# Side chains at the interface of a minibinder for RghR

The target is the HTH-type transcriptional repressor RghR from Streptomyces.

Target sequence: MKTNGLLIRRRRVELGHGMNRFAAIAGISGPALSRIENGKRQPRPETLKKITDALGCHPCDVMPQESE

Starting binder sequence: SNIMKQQIKNLRDDIEVIKQLIDDLIEKLSKMSSKSAKKNKRTLEKINDDLKDVADALHEVKTEKKLKKVRKAFDRVIEAYAIVYNEVLSQ

The predicted pose of the binder on its target:
Amino acid sequence: MKTNGLLIRRRRVELGHGMNRFAAIAGISGPALSRIENGKRQPRPETLKKITDALGCHPCDVMPQESE
Amino acid sequence: SNIMKQQIKNLRDDIEVIKQLIDDLIEKLSKMSSKSAKKNKRTLEKINDDLKDVADALHEVKTEKKLKKVRKAFDRVIEAYAIVYNEVLSQ
Repeated sequence: MKTNGLLIRRRRVELGHGMNRFAAIAGISGPALSRIENGKRQPRPETLKKITDALGCHPCDVMPQESE
Repeated sequence: SNIMKQQIKNLRDDIEVIKQLIDDLIEKLSKMSSKSAKKNKRTLEKINDDLKDVADALHEVKTEKKLKKVRKAFDRVIEAYAIVYNEVLSQ
């Protein structure tokens, strides 16, 4: 199952964080977050954990491509 | 530069996301009749105006200095949205 970068972006924006601020909170680089959110890169497990911890969600919450 | 072009695109994409979130919350609040819902709706409409100003400013960005200013303005808009969203959730 693949990480959905658009779900990461939506959840980040819902929390009220711009991309650079969120990257700093999560402990990853701005370019890495940009590529992940734009679907250019799948995050490694450790990077995904940093993102989802900062989002306050589980990895599976940012994997659905479409859900009802 | 390519780096700045990507940063402008990222911010433009963020603007589209928050625009939809604001519209959705305004629609939800429009179905409520409380004083706080009306106040929150007015605040969101103001935030929406500020967001439009950010989008317009982004269109004219040609330097990194200007981009940083626009990003700061966007950060204020998105933070203001989050405050209103959390107030709505508490009701």

All structures and binding outcomes here are computed predictions, and none has been checked by experiment.

## Round 1

What happens with Asp14→Lys/Ile18→Leu in the binder's first helix? Asp14 forms salt bridges with target Arg9 and Arg12, close to target Glu37, while Ile18 rests on target Val13.

The variant scores far below the starting design, which remains the current lead. No reliable bound arrangement emerges. Placing lysine beside two arginines is a plausible cause, though the leucine may contribute.

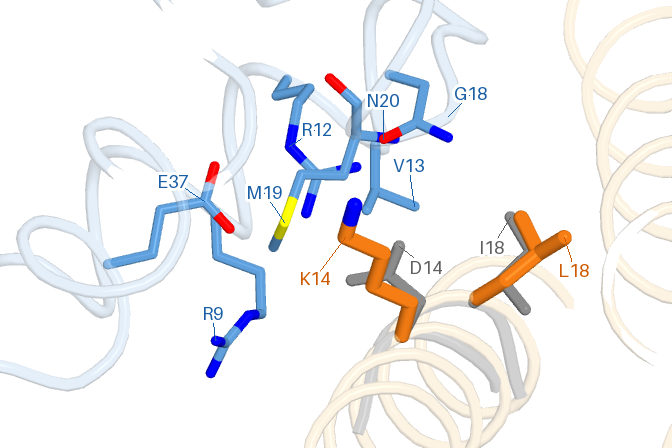
Asp14→Lys/Ile18→Leu laid onto the earlier pose near target Arg9, Arg12 and Val13, with old side chains gray, new ones orange and target residues blue. These views use one predicted model apiece and draw its polar contacts as dashes; the text goes by what most predictions agree on, which may be fewer bonds.

## Round 2

How does Asp14→Gln/Val17→Trp compare? Asp14 pairs with the two target arginines, and Val17, a turn along the helix, lies against target Arg9 and Val13.

The predicted effect is negative, and the binder sits differently. Gln14 touches target Leu6 and hydrogen-bonds to Arg9, while Trp17 covers target Arg9, Arg10 and Val13 and bonds to Glu14. These contacts may not repay the lost salt bridges.

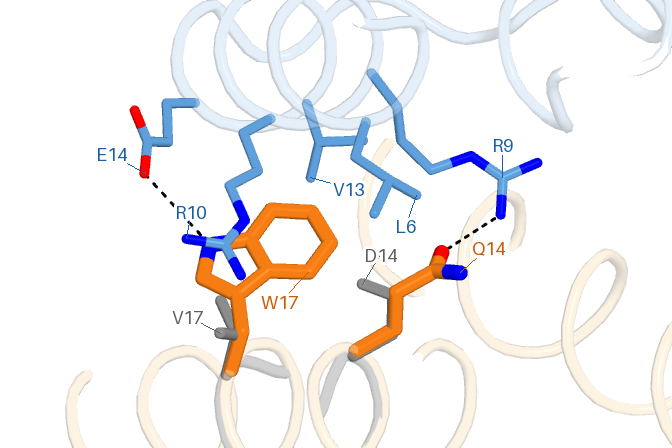
Val17→Trp/Asp14→Gln near target Leu6, Arg9, Arg10, Val13 and Glu14, with the old binder laid onto the new pose.

## Round 3

What about two lysines, Asp14→Lys/Leu21→Lys? Asp14 holds the arginine pair, and Leu21, farther along the first helix, contacts target Val13 and Glu14.

The pair is predicted to weaken binding greatly, leaving the binder's placement uncertain. Charge reversal at position 14 is again a suspect, but it has not acted alone.

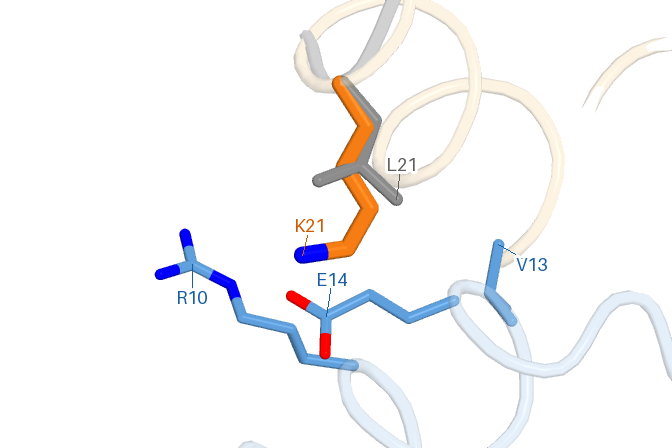
Leu21→Lys laid onto the earlier pose beside target Arg10, Val13 and Glu14.

## Round 4

What follows from Val17→Tyr/Arg71→Glu? Val17 sits against target Arg9 and Val13, while Arg71, in the binder's third helix, only grazes target Asn20.

This design scores far above the start and becomes the current lead, carrying both edits forward. Tyr17 keeps the same partners, and Glu71 packs against target Asn20 with a hydrogen bond. Binder Gln6 and Gln7 pick up target Pro31 and Asn20, while some contacts lapse, including the bridge from Asp14 to target Arg9. The ring may bury more surface and the acid may suit an arginine-rich target, but their contributions cannot be separated.

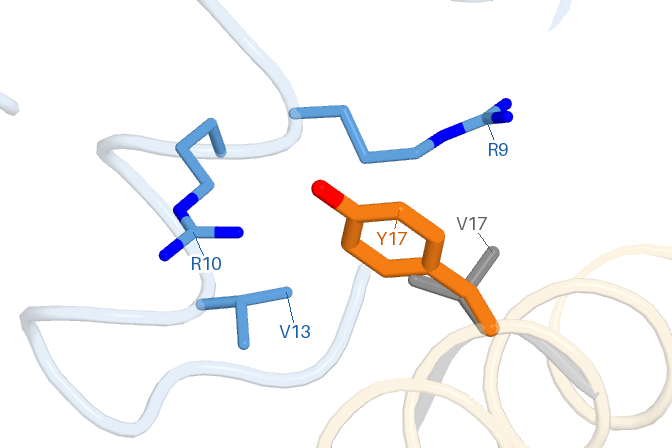
Val17→Tyr beside target Arg9, Arg10 and Val13, with the old binder laid onto the new pose.

## Round 5

Does the length of an acid matter in Asp75→Glu? Asp75, in the third helix, makes only slight contact with target Gly18 and Arg21.

The variant scores about level with the current lead and is not kept. Glu75 hydrogen-bonds to the target's Gly18 backbone and lies along Arg21. The cost of ordering a more flexible side chain may offset these contacts.

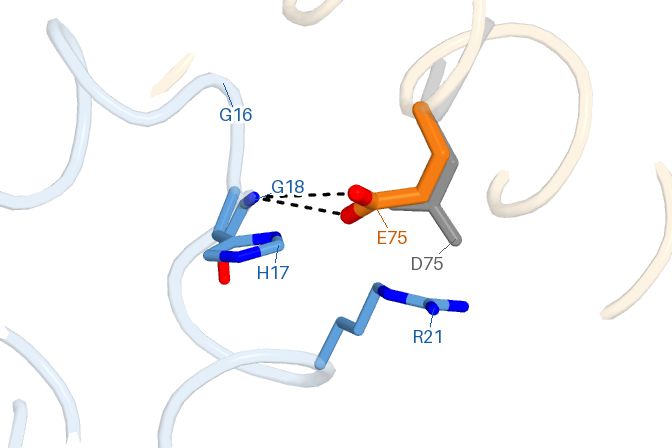
Asp75→Glu with target Gly16, His17, Gly18 and Arg21.

## Round 6

What does Leu21→Glu do? In the current lead, Leu21 just brushes target Val13.

The predicted effect is strongly negative, and no dependable complex is modelled. So light a contact hardly explains this. Repulsion from nearby target Glu14 is possible, but lysine here was also part of a poorly scoring pair, so the site may simply prefer a nonpolar group.

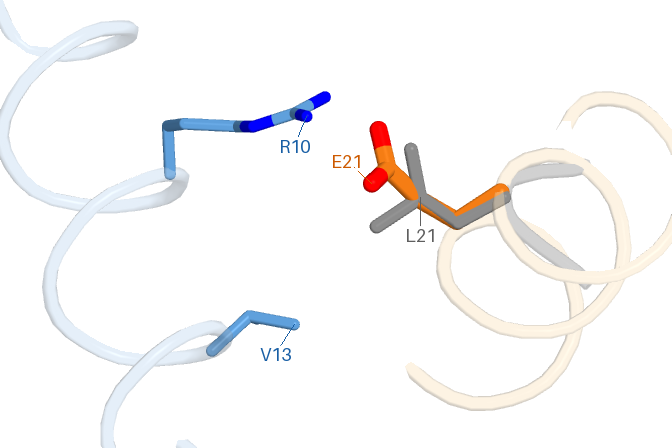
Leu21→Glu laid onto the earlier pose near target Arg10 and Val13.

## Round 7

How do two histidines, Leu11→His/Glu79→His, fare? Leu11 lightly touches target Asn20, and Glu79, in the third helix, forms a salt bridge with target Arg21.

The variant is expected to be a much weaker binder. His11 stays marginal, His79 only skims target Gly16, and binder Gln6 and Gln7 lose their contacts, although Asp14 regains target Arg9. The missing bridge to Arg21 may matter, as may replacing a hydrophobic leucine.

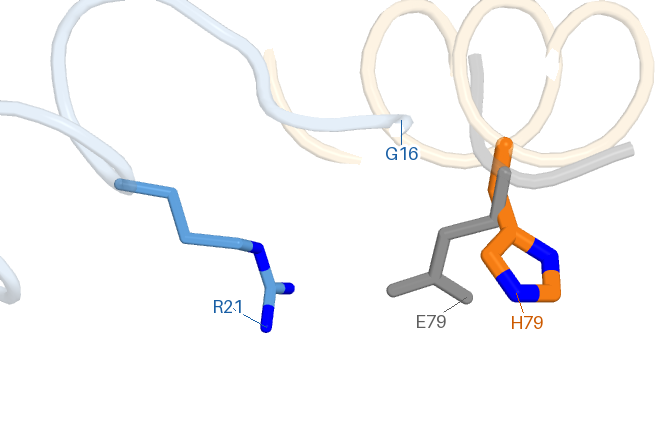
Glu79→His with target Gly16 and Arg21.

## Round 8

What is the effect of Ile78→Asn? From the third helix, Ile78 nestles against target Val13, Gly16 and His17.

This single edit is predicted to weaken binding sharply. Asn78 keeps target Gly16 and hydrogen-bonds to the His17 backbone but leaves Val13. Binder Tyr81 and Tyr85 also let go of target Val13 and Glu14. Nonpolar coverage of this patch appears to be worth more than a new hydrogen bond.

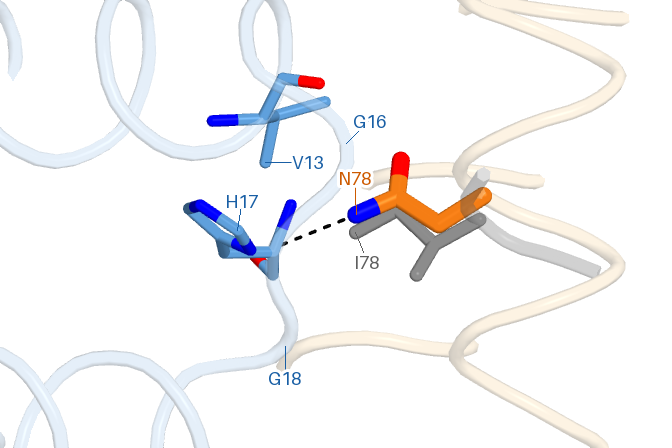
Ile78→Asn with target Val13, Gly16, His17 and Gly18.

## Round 9

Where does Asp13→Val/Asp14→Pro land? Asp13 scarcely reaches target Asn38, while Asp14 now bridges to target Arg12, touches Met19 and hydrogen-bonds to its backbone.

It scores far below the current lead, with no trustworthy docking position. Two negative charges disappear, and proline tends to disrupt a helix, so both charge and shape could be responsible.

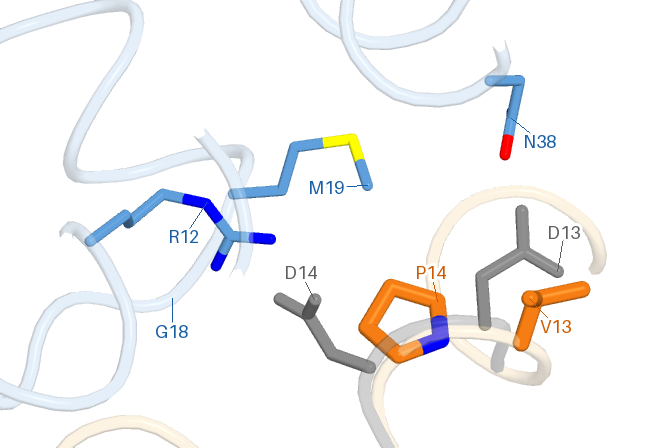
Asp13→Val/Asp14→Pro laid onto the earlier pose near target Arg12, Gly18, Met19 and Asn38.

## Round 10

What comes of Gln7→Glu/Tyr17→Val? Gln7 meets target Asn20 through packing and a backbone hydrogen bond, and Tyr17 lies over target Arg9 and Val13.

The predicted effect is large and negative. Glu7 has no lasting partner, while Val17 touches the same residues as the tyrosine did. The smaller side chain probably covers them less fully, though the loss at position 7 may also count.

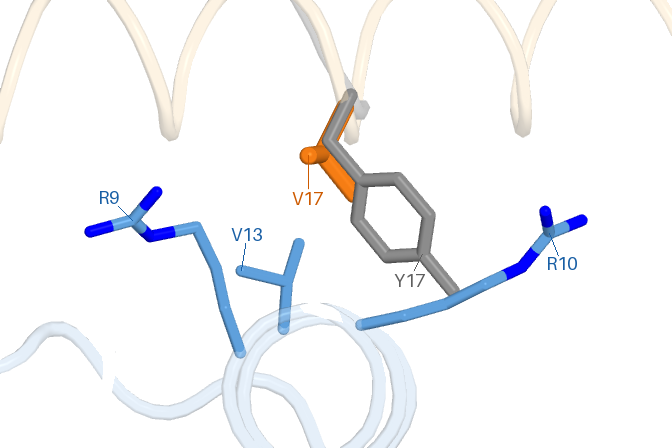
Tyr17→Val beside target Arg9, Arg10 and Val13, with the old binder laid onto the new pose.

## Round 11

How much do the conservative edits Glu71→Gln/Ile78→Leu change? Glu71 hydrogen-bonds to target Asn20, and Ile78 covers target Val13, Gly16 and His17.

The result scores below the current lead. Gln71 hardly meets target Asn20, and Leu78 retains Gly16 and His17 but misses Val13. Either loss could explain the drop, and the second suggests that branching matters as well as hydrophobicity.

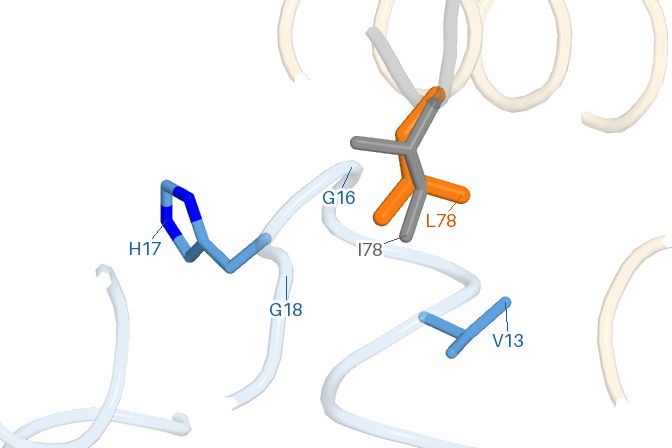
Ile78→Leu with target Val13, Gly16, His17 and Gly18.

## Round 12

What should we expect from Tyr85→Arg? Late in the third helix, Tyr85 leans on target Glu14 and hydrogen-bonds to it.

The edit is predicted to strengthen binding and joins the current lead. Arg85 itself makes only glancing contact with target Glu14. Elsewhere, binder Asp13 and Asp14 gain salt bridges to target Arg9 and Asn10 bonds to target Asn38, while Gln6 and Gln7 disengage. The benefit may therefore be indirect, arising from how the first helix settles.

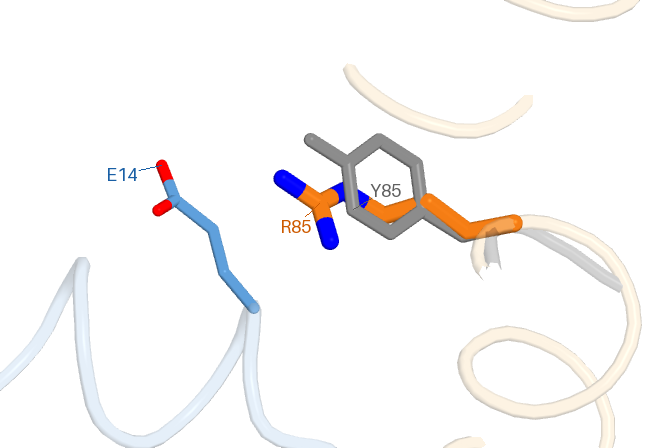
Tyr85→Arg beside target Glu14, with the old binder laid onto the new pose.

## Round 13

How does the interface respond to Tyr17→Glu/Arg85→Lys? Tyr17 now rests on target Arg10 and Val13 and hydrogen-bonds to Glu14, which Arg85 only brushes.

A much weaker binder is expected. Yet Glu17 keeps both packing partners and forms a salt bridge with target Arg10, and Lys85 bonds to the target's Glu14 backbone. The new polar contacts may be a poor trade for an aromatic ring, although neither edit is isolated.

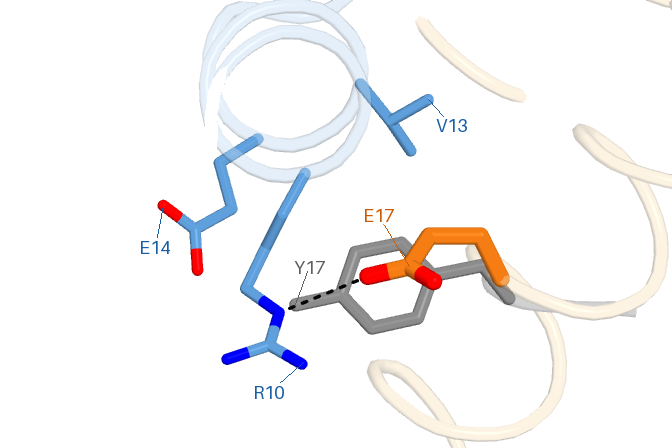
Tyr17→Glu with target Arg10, Val13 and Glu14.

## Round 14

What does Asp14→Lys do on its own? In the current lead, Asp14 bridges target Arg9 and Arg12 and touches Val13.

The variant scores far below the current lead and cannot be placed on the target with confidence. Charge reversal alone is enough in this design, probably because attraction to two arginines becomes repulsion. That supports the suspicion from rounds 1 and 3.

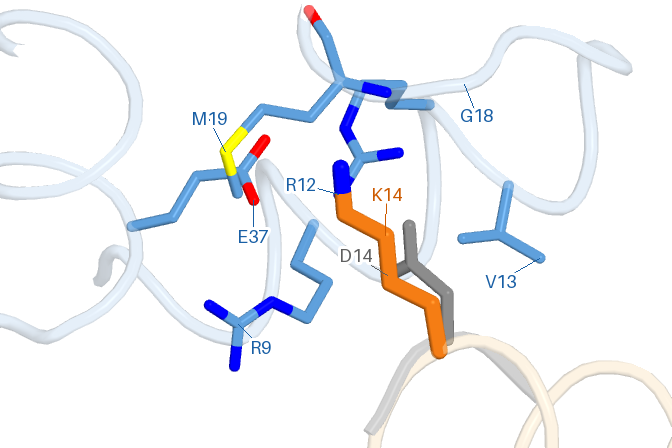
Asp14→Lys laid onto the earlier pose near target Arg9, Arg12, Val13 and Glu37.

## Round 15

What about a larger side chain, Asn10→Tyr? In the first helix, Asn10 sits against target Met19 and hydrogen-bonds to Ser34 and Asn38.

This is predicted to weaken binding substantially. Tyr10 touches target Arg9, Met19, Ser34, Glu37 and Asn38, with hydrogen bonds to Arg9 and Glu37 replacing the original ones. Binder Asp13 loses its bridge to target Arg9, and Asp14 leaves target Val13. The ring seems to disturb a polar network that the small amide fits.

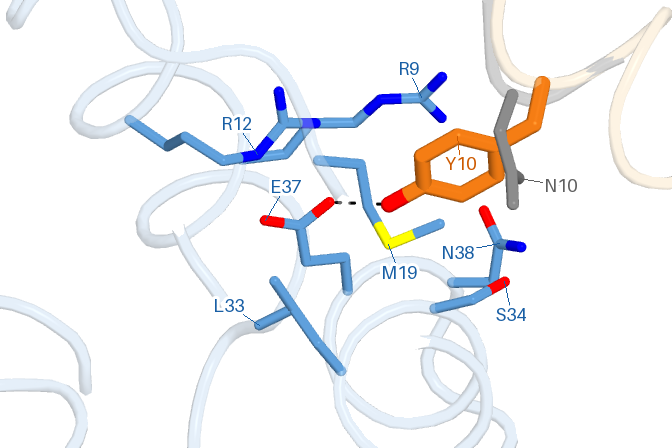
Asn10→Tyr among target Arg9, Met19, Ser34, Glu37 and Asn38.

## Round 16

Does the sign of the charge matter in Asp75→Lys? Asp75 still lies at the fringe of target Gly18 and Arg21.

The predicted effect is negative. Lys75 lies against target Arg21, bringing like charges together. The first-helix bonds gained in round 12 vanish as binder Gln6 and Gln7 re-engage. Repulsion is a reasonable explanation, since glutamate here made little difference.

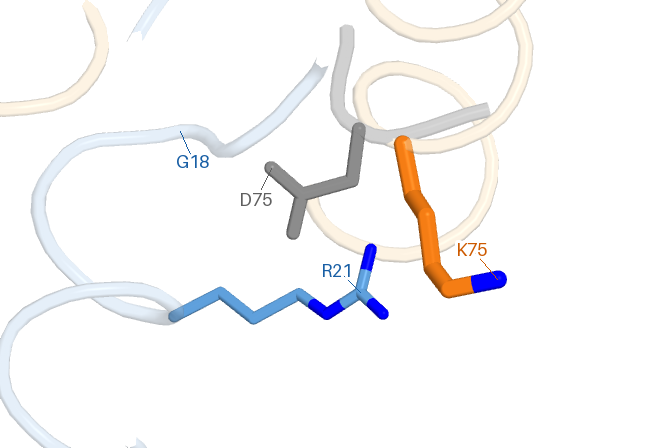
Asp75→Lys with target Gly18 and Arg21.

## Round 17

What happens when Phe74→Gly removes a side chain? Phe74, in the third helix, has only a faint contact with target Gly18.

The variant is expected to be a weaker binder. Gly74 makes no persistent contact, Ile78 slips off target Val13, and Asp14 loses target Arg9, although Arg85 gains a bridge to target Glu14. The ring may support its neighbours, or glycine may loosen the helix.

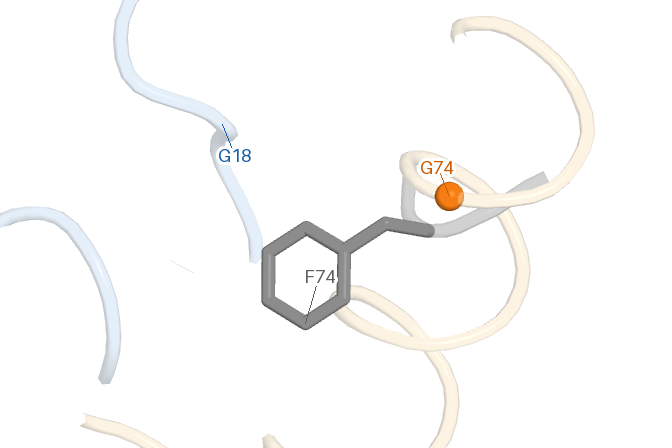
Phe74→Gly beside target Gly18.

## Round 18

How do two amides, Tyr17→Gln/Ile78→Gln, compare with the current lead? Both old residues touch target Val13, with Tyr17 also engaging target Arg10 and Glu14, and Ile78 target Gly16 and His17.

The pair scores far below it. Gln17 keeps the packing partners without the bond to target Glu14, while Gln78 bonds to the target's His17 backbone and leaves Val13. The resemblance to round 8 suggests lost nonpolar packing, though both edits may contribute.

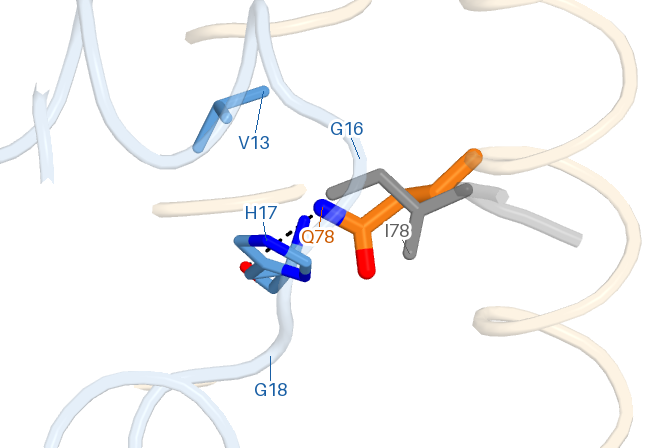
Ile78→Gln with target Val13, Gly16, His17 and Gly18.

## Round 19

What results from Ile78→Lys/Glu79→Tyr? Ile78 occupies the patch formed by target Val13, Gly16 and His17, while Glu79 now only grazes target Gly16 and Arg21.

The predicted effect is strongly negative, and no convincing binding mode appears. A charge on the nonpolar patch and one less acid near target Arg21 are both plausible causes.

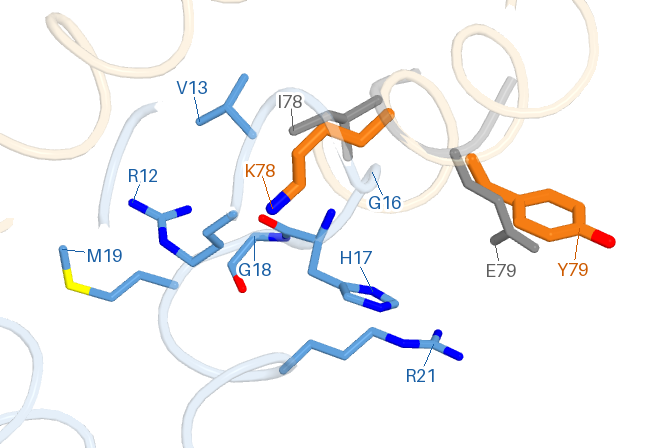
Ile78→Lys/Glu79→Tyr laid onto the earlier pose near target Val13, Gly16, His17 and Arg21.

## What the predictions favor

The best design in the series is that of round 12, carrying Val17→Tyr/Arg71→Glu/Tyr85→Arg. It scores far above the start, and its interface is predicted with confidence.

Final binder sequence: SNIMKQQIKNLRDDIEYIKQLIDDLIEKLSKMSSKSAKKNKRTLEKINDDLKDVADALHEVKTEKKLKKVEKAFDRVIEAYAIVRNEVLSQ

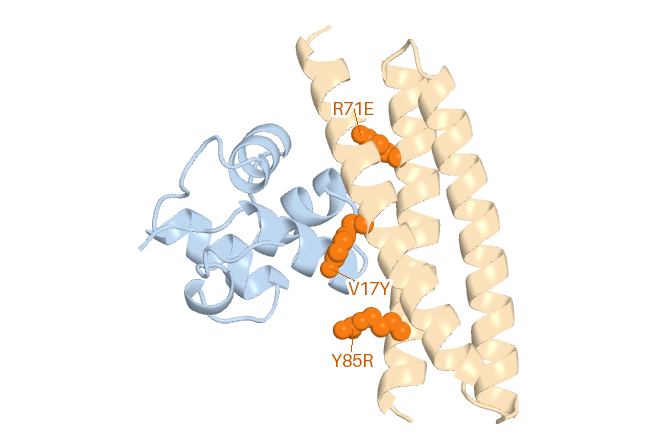
The whole final complex, with the target pale blue, the binder pale orange and side chains that differ from the start as orange spheres.

On the binder's first helix, the predictions favor acids facing the target's arginines: Asp14 pairs with target Arg9 and Arg12, supported by Asp13. They also favor a small amide at position 10, which hydrogen-bonds to target Ser34 and Asn38.

Around target Val13, they favor aromatic and nonpolar cover from binder Tyr17, Ile18 and Ile78, with Leu21 alongside on target Glu14. On the third helix, the preferred design has Glu71 bonding to target Asn20, a ring at 74, an acid at 75 and arginine at 85. The evidence for Tyr17 and Glu71 comes only from paired edits.

The predictions disfavor positive charge at binder positions 14 and 75, an acid at 21, polar side chains at 78, a bulky ring at 10 and glycine at 74. In these models, a new hydrogen bond does not make up for uncovering target Val13 or losing the acid between target Arg9 and Arg12.